An exposed β-strand poses a particular chemical problem: its backbone offers hydrogen bonds in a fixed geometry, and a partner must satisfy them while fitting its side chains to the surrounding surface. Here the strand belongs to thermostable hemolysin from Sphingomonas, and the partner is a 63-residue minibinder. All structures and outcomes below are computed predictions, untested by experiment.

Target sequence: MHDTAIRSLIADRYAAVHAAFPPSDYPTYLSVGQPEAPQAVLGFRAADAGALLLERYIDQPIELMLSERFGRSIARHRIAEIGNHASHRPAATIALWREAAAALQGQADIAVAVLTQPLRAMFARLDLPIVVLAPARIEAVAAEASRWGQYYDSDPMLCAGDVALCREKLLRTSMRRTFS

Starting binder: KINVYFDSADERLKFTANYIKTVKVPEGKTLVLKFGKEEVDGKEKYLLQISILTEEELEKVLQ

Backbone model:
């Protein structure tokens, strides 16, 4: 009952939007909406748990790339990968990522995620300090390409954000009453 | 499965950040946190529903 809805949301939205069937193997999932009818979901894991799928899109370990990009040493255990994001609507997406930033602040300095063009556009309109690291090209997952359907048509990019700054921005957004 | 209710979203956010930092999730299990709202005694409350699931439980539901 209370554990099926998140995986169903992921499976249903990826199938409907991308004709895709991604794995759902994150150790932690967050959702917003009624528990039995979640409106948005994502999973996350610490980067030091092992090799990350997103590292297939780059030619060095994520902590080295991030250390160079942010101009300071960033330890792998302070990086979180976010994935398996699915949402019914923009307001649920905003609420979800706000909760995720708050949840991660205690354990991660930088979050990394592969973001579709529509999601990047939404985050840009919210003035979130997100940087693009690399394109997420389908060649990196060629053996699993059938599981991803048309996902790569959404121009996915590997992106990173400072968790504390993104949390601050998202909390300011939530302080407004939404009429959407 | 545990339901925790808060008077404000800020209280829920602070609780959640601390919980994730301190919780011990057994190997092979998944932590699921659901953020919702419910009316309790005529007042809007912020719900955090906490579940820890086995891979089998998750796969059974997905399949």
């Amino acid at each position: 009952m209370h554990d099926t809805a998140i995986r169903s949301l992921i499976a249903d939205r990826y199938a409907a939007v991308h004709a895709a069937f991604p794995p759902s193997d994150y150790p932690t999932y967050l959702s917003v909406g009624q528990p039995e009818a979640p409106q948005a979901v994502l999973g996350f894991r610490a980067a030091d748990a092992g090799a990350l799928l997103l590292e297939r899109y780059i030619d060095q370990p994520i902590e080295l790339m991030l250390s160079e990009r942010f101009g300071r040493s960033i330890a792998r255990h302070r990086i979180a990968e976010i994935g398996n994001h699915a949402s019914h609507r923009p307001a649920a997406t905003i609420a979800l990522w706000r909760e995720a930033a708050a949840a991660l602040q205690g354990q991660a300095d930088i979050a990394v995620a592969v973001l579709t063009q529509p999601l990047r556009a939404m985050f840009a309109r919210l003035d979130l300090p997100i940087v693009v690291l690399a394109p997420a090209r389908i060649e990196a997952v060629a053996a699993e390409a059938s599981r991803w359907g048309q996902y790569y048509d959404s121009d996915p990019m590997l992106c990173a954000g400072d968790v504390a700054l993104c949390r601050e921005k998202l909390l300011r957004t939530s302080m407004r009453r939404t009429f959407s | 499965k545990i339901n925790v209710y808060f008077d404000s979203a800020d209280e829920r956010l602070k609780f959640t950040a601390n919980y994730i930092k301190t919780v011990k999730v057994p190997e092979g299990k998944t932590l699921v946190l659901k953020f919702g709202k419910e009316e309790v005694d005529g007042k809007e409350k912020y719900l955090l529903q906490i579940s820890i699931l086995t891979e089998e439980e998750l796969e059974k539901v997905l399949q």

At the outset, Leu31, Leu33 and Phe35 in the binder's second strand pair with the target backbone from Pro27 to Gly33, while the binder's first helix lies against the target helix bearing Glu99 and Ala103. Each round edits the parent, the best binder so far.

In round 1, changing arginine 12 to methionine and phenylalanine 35 to leucine is likely an improvement. The binder's first helix gives up a salt bridge to target Glu99, but its Ala17 now meets target Ala103. Leu35 preserves the strand pairing and still touches target Leu30. These contacts do not clearly explain the gain. The variant becomes the parent.

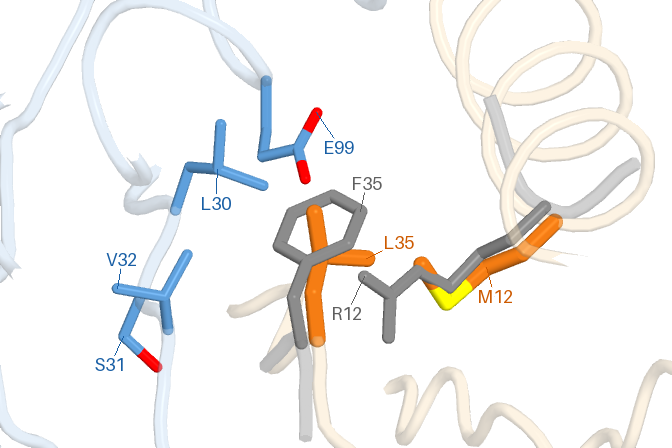
Arginine 12 to methionine and phenylalanine 35 to leucine, with old side chains gray, new ones orange, and target residues, including Leu30 and Glu99, blue. Each close-up shows one of several predicted models, with close polar atoms joined by dashes; only those that persist from model to model count as bonds in the text.

Round 2 changes leucine 35 to lysine and glycine 36 to serine. The predicted hold is far looser. Lys35 forms a salt bridge with target Glu99, Ser36 meets target Gln34 and Pro35, and the binder shifts. Placing a charge against the target's nonpolar Leu30 may cost more than the bridge repays.

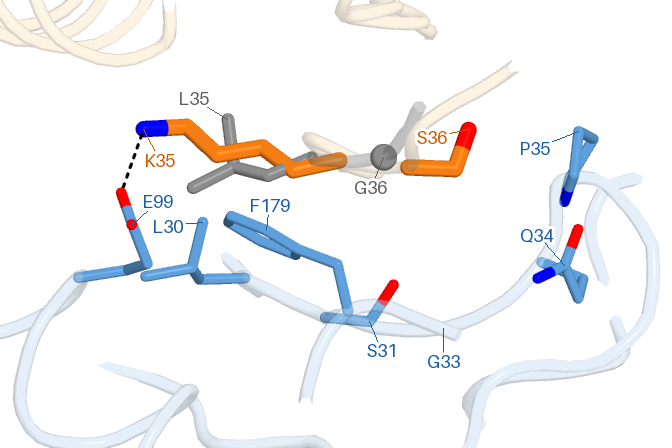
Leucine 35 to lysine and glycine 36 to serine, beside target Leu30, Pro35 and Glu99.

In round 3, changing valine 32 to tyrosine, lysine 34 to asparagine, leucine 35 to phenylalanine and glutamate 55 to lysine probably improves modelled binding. In a shifted pose, Tyr32 rests on target Tyr29, Asn34 hydrogen-bonds to target Ser31, and Phe35 reaches target Val32. Lys55, in the second helix, makes no lasting contact, so the strand edits are the likelier cause. All four carry forward.

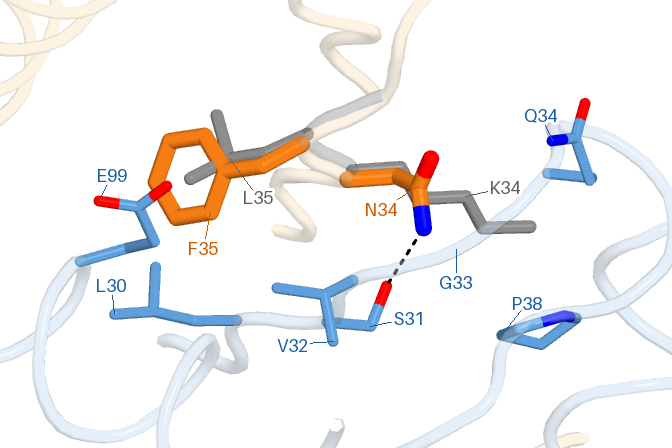
Leucine 35 to phenylalanine and lysine 34 to asparagine, beside target Leu30, Ser31 and Val32.

In round 4, changing asparagine 34 to lysine and leucine 58 to alanine keeps predicted binding steady. As the pose moves, position 34 trades its bond to target Ser31 for a salt bridge with target Asp3, and the binder's second helix leaves target Tyr29. Gains and losses seem to cancel, and the parent stays.

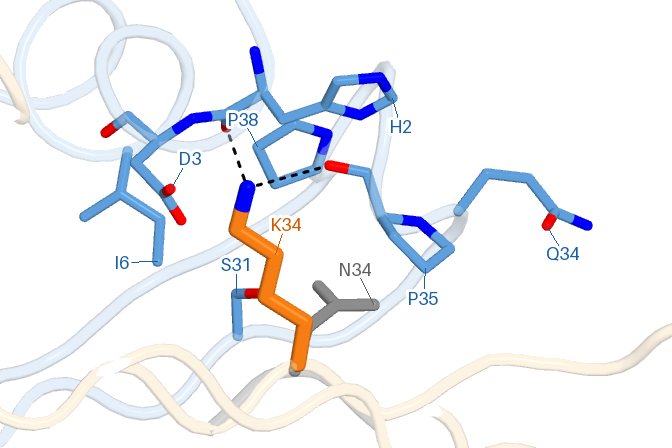
Asparagine 34 to lysine, with target Asp3, Ser31 and Pro35.

For round 5, leucine 13 to valine and alanine 17 to phenylalanine, the prediction is weaker binding than the parent's. The shorter Val13 no longer reaches target Glu99, and Phe17 meets target Gly106 instead of Ala103. A ring may be too bulky where the two helices approach.

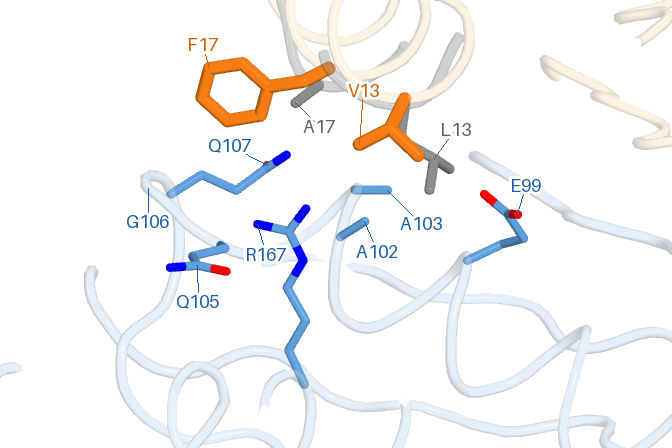
Leucine 13 to valine and alanine 17 to phenylalanine, facing target Glu99, Ala103 and Gly106.

After round 6 changes lysine 29 to methionine and leucine 33 to phenylalanine, the binder is expected to hold about as tightly as the parent. Its loop residue 29 only grazes target Pro27 either way. Phe33 keeps the strand pairing and adds contact with target Thr28, without evident benefit. Neither edit is kept.

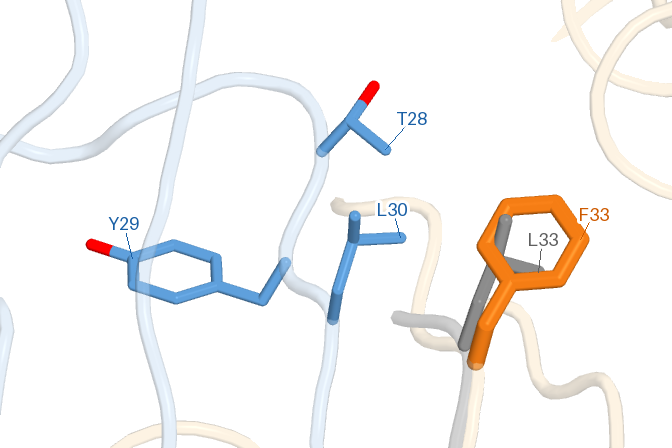
Leucine 33 to phenylalanine, beside target Thr28, Tyr29 and Leu30.

In round 7, changing isoleucine 20 to tryptophan, leucine 31 to tyrosine, leucine 33 to valine and phenylalanine 35 to isoleucine is likely a large setback. The strands stay paired, but Ile35 falls short of target Val32. Trp20 adds contacts with target Thr28 and Ala103, while binder Leu13 and Ala17 lose theirs with the target helix. Perhaps the large indole wedges the helices apart.

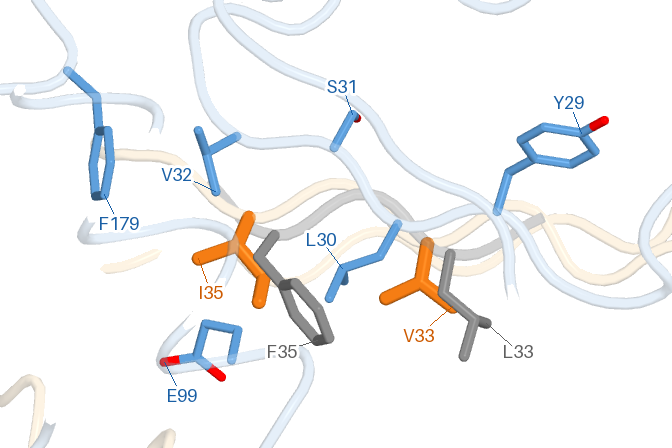
Phenylalanine 35 to isoleucine and leucine 33 to valine, with target Leu30, Val32 and Glu99.

Round 8 changes leucine 13 and valine 61 to alanine. The computed hold is neither tighter nor looser. Position 13 largely withdraws from target Glu99 and Ala102, suggesting that leucine's packing there is dispensable, and binder Val61 has no stable contact to lose. The parent stays.

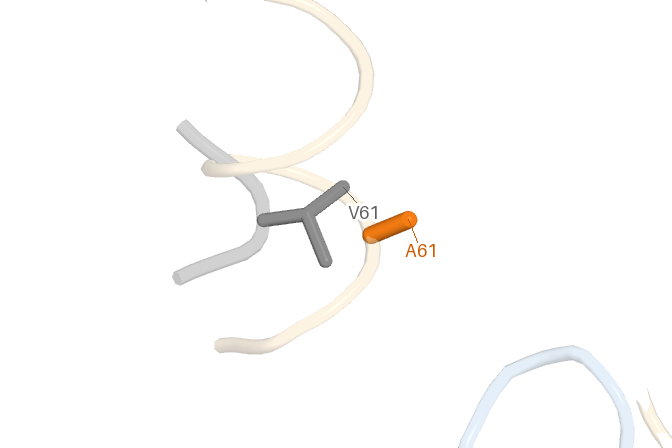
Valine 61 to alanine, with the old binder overlaid on the new pose and no target residue near enough to draw.

In round 9, changing leucine 13 to alanine and leucine 33 to isoleucine probably improves modelled binding. Ile33, like leucine, bonds to the backbone of target Tyr29 and Ser31 and leans on Leu30, so the contacts offer no explanation. Since Ala13 also appears in the neutral round 8, isoleucine's preference for β-strands is a plausible contributor. This variant becomes the parent.

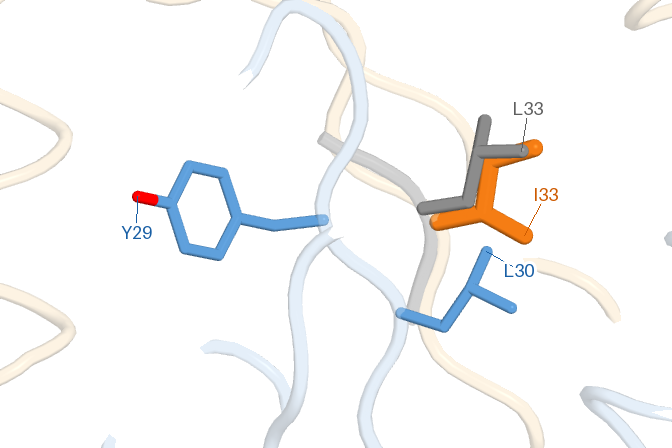
Leucine 33 to isoleucine, beside target Tyr29 and Leu30.

In round 10, changing alanine 9 to proline, lysine 21 to alanine, tyrosine 32 to valine and asparagine 34 to lysine lowers predicted binding. In the parent, Tyr32 and Asn34 both hydrogen-bond to target Ser31, and the ring spans target Tyr29 and Pro35. Both bonds and the ring's packing disappear, as does Lys21's contact with target Gly106. Any of these losses could matter.

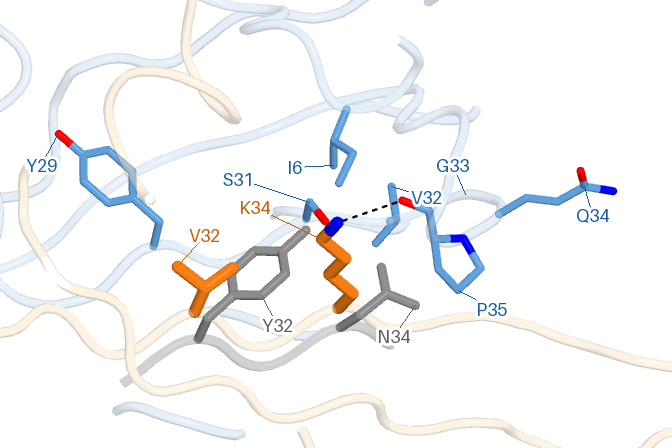
Tyrosine 32 to valine and asparagine 34 to lysine, with target Tyr29, Ser31 and Pro35.

For round 11, threonine 30 to tyrosine and phenylalanine 35 to arginine, the prediction is weakened binding. Binder position 30 moves its contact from target Tyr29 to Asp25. Arg35 pairs with target Glu99 but abandons Leu30. As in round 2, a salt bridge seems a poor substitute for a nonpolar side chain.

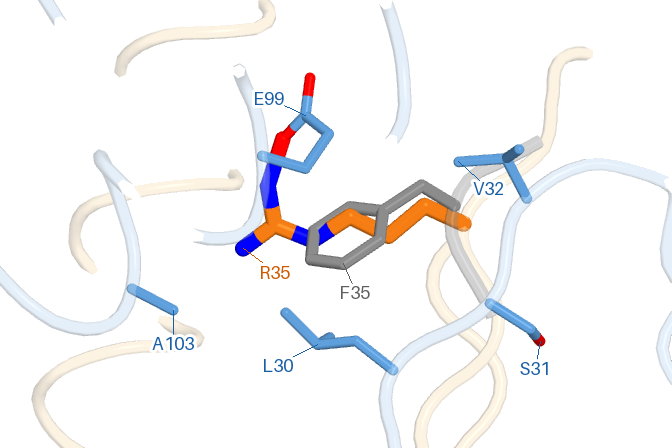
Phenylalanine 35 to arginine, with target Leu30 and Glu99.

After round 12 changes alanine 13 to serine, threonine 30 to isoleucine, leucine 31 to isoleucine and tyrosine 32 to glutamine, the modelled hold is about as tight as the parent's. Gln32 retains tyrosine's hydrogen bonds to target Ser31 and Pro35, and Ser13 adds one to target Glu99, which may offset the lost ring packing. The parent stays.

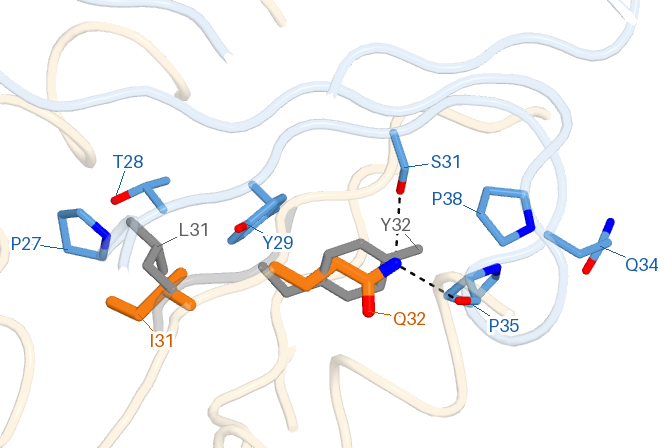
Tyrosine 32 to glutamine and leucine 31 to isoleucine, with target Thr28, Ser31 and Pro35.

In round 13, changing leucine 31 to histidine, asparagine 34 to threonine, phenylalanine 35 to isoleucine and leucine 62 to serine is likely a major setback. Strand pairing survives, but the small, polar Ser62 leaves target Tyr29 and Val41, and binder Tyr32 also loses Tyr29. Uncovering that patch may be costly, though Ile35, shared with round 7, is also suspect.

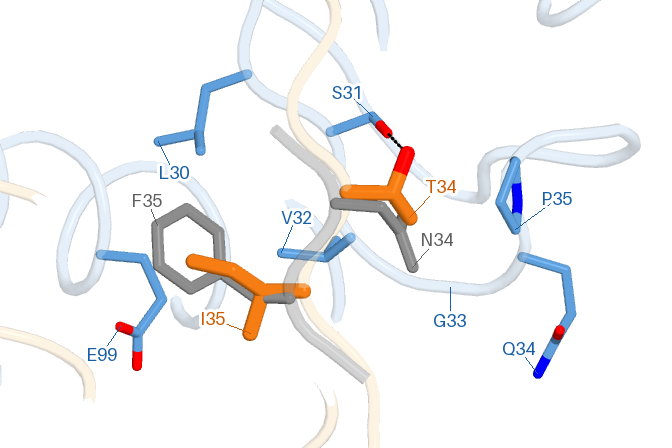
Phenylalanine 35 to isoleucine and asparagine 34 to threonine, with target Leu30, Ser31 and Pro35.

Round 14 changes aspartate 10 to glutamate, isoleucine 33 to leucine, asparagine 34 to histidine and valine 61 to alanine. The predicted hold is essentially unchanged. Glu10 conserves a salt bridge to target Arg167. His34 keeps the bond to target Ser31 and spreads along the adjoining loop, perhaps compensating as binder Tyr32 loses target Pro35. None carries forward.

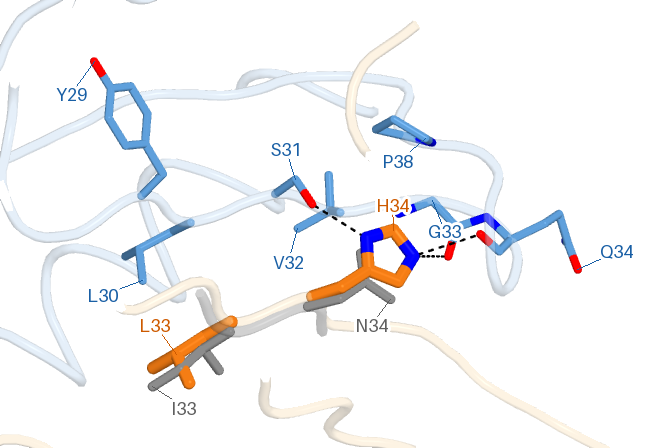
Asparagine 34 to histidine and isoleucine 33 to leucine, with target Leu30, Ser31 and Pro38.

In round 15, changing tyrosine 32 to serine and glutamine 49 to tyrosine probably impairs modelled binding severely. Position 49, in the binder's third strand, touches target Pro35 either way. Ser32, unlike glutamine, appears too short to bond with target Ser31 and Pro35, and it forfeits the ring's packing too.

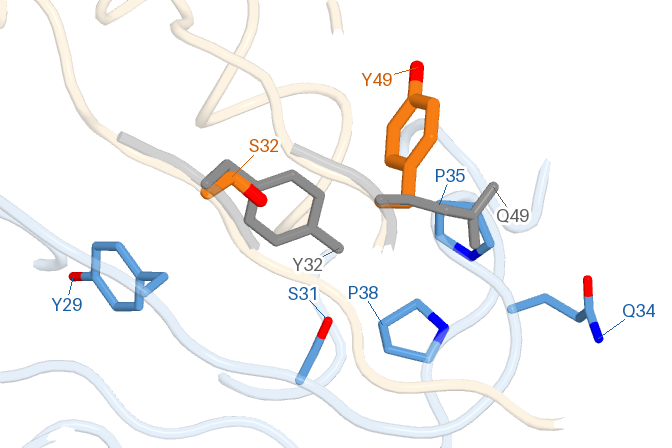
Tyrosine 32 to serine and glutamine 49 to tyrosine, with target Tyr29, Ser31 and Pro35.

In round 16, changing alanine 13 to glycine, lysine 21 to alanine, isoleucine 33 to leucine and lysine 55 to glutamate sharply lowers predicted binding. The binder cannot be placed reliably, so contacts cannot explain why. Glycine may destabilize its first helix, and Glu55 may repel the nearby target Asp25.

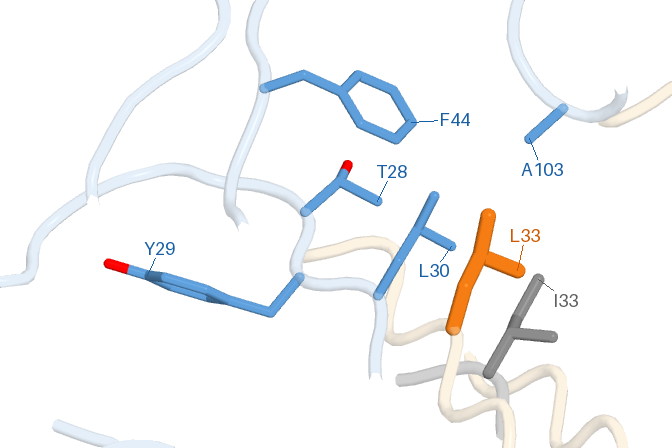
Isoleucine 33 to leucine, with target Tyr29, Leu30 and Phe44.

For round 17, alanine 17 to leucine and isoleucine 33 to histidine, the prediction is much weaker binding. Like phenylalanine in round 5, Leu17 exchanges target Ala103 for Gly106. His33 keeps the backbone bonds but sets a polar ring against target Leu30. Both excess bulk and misplaced polarity may contribute.

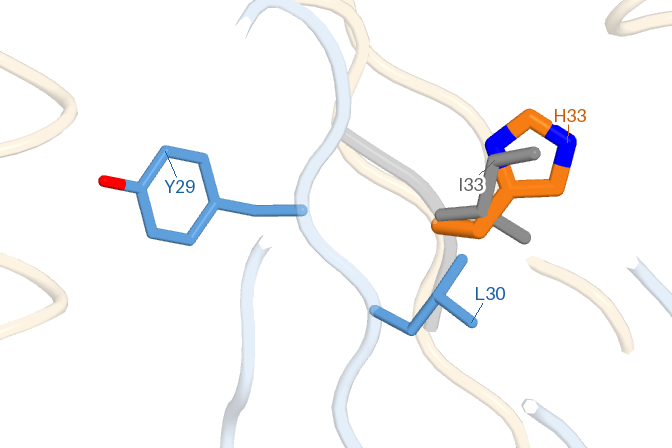
Isoleucine 33 to histidine, beside target Tyr29 and Leu30.

The best design is that of round 9, predicted to bind far better than the start. It differs from the start by Met12, Ala13, Tyr32, Ile33, Asn34 and Lys55.

Final binder: KINVYFDSADEMAKFTANYIKTVKVPEGKTLYINFGKEEVDGKEKYLLQISILTKEELEKVLQ

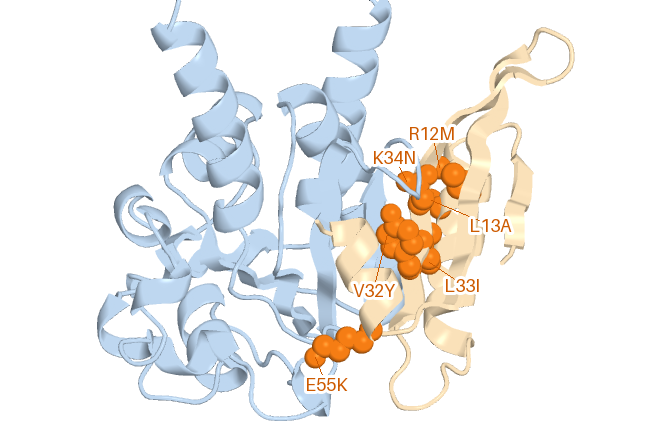
The final complex, with the target pale blue, the binder pale orange, and side chains that differ from the start as orange spheres.

The predictions favor a binder whose residues 31, 33 and 35 pair with the target strand, although pairing alone is not enough. Facing target Leu30, they favor nonpolar side chains: isoleucine at 33, with leucine or phenylalanine tolerated, and phenylalanine or leucine at 35. On the strand's other face, they favor side chains that can hydrogen-bond to target Ser31, such as tyrosine or glutamine at 32 and asparagine or histidine at 34. Around this core, the best design sets a small Ala17 against target Ala103, Ile20 against target Phe44, an acid at 10 beside target Arg167, and Leu58 and Leu62 over target Tyr29.

Because the edits come in groups, the cautions are inferences. The predictions disfavor binders with positive charge or isoleucine at 35, histidine at 33, a short side chain at 32, added bulk at 17 or 20, glycine at 13, or serine at 62.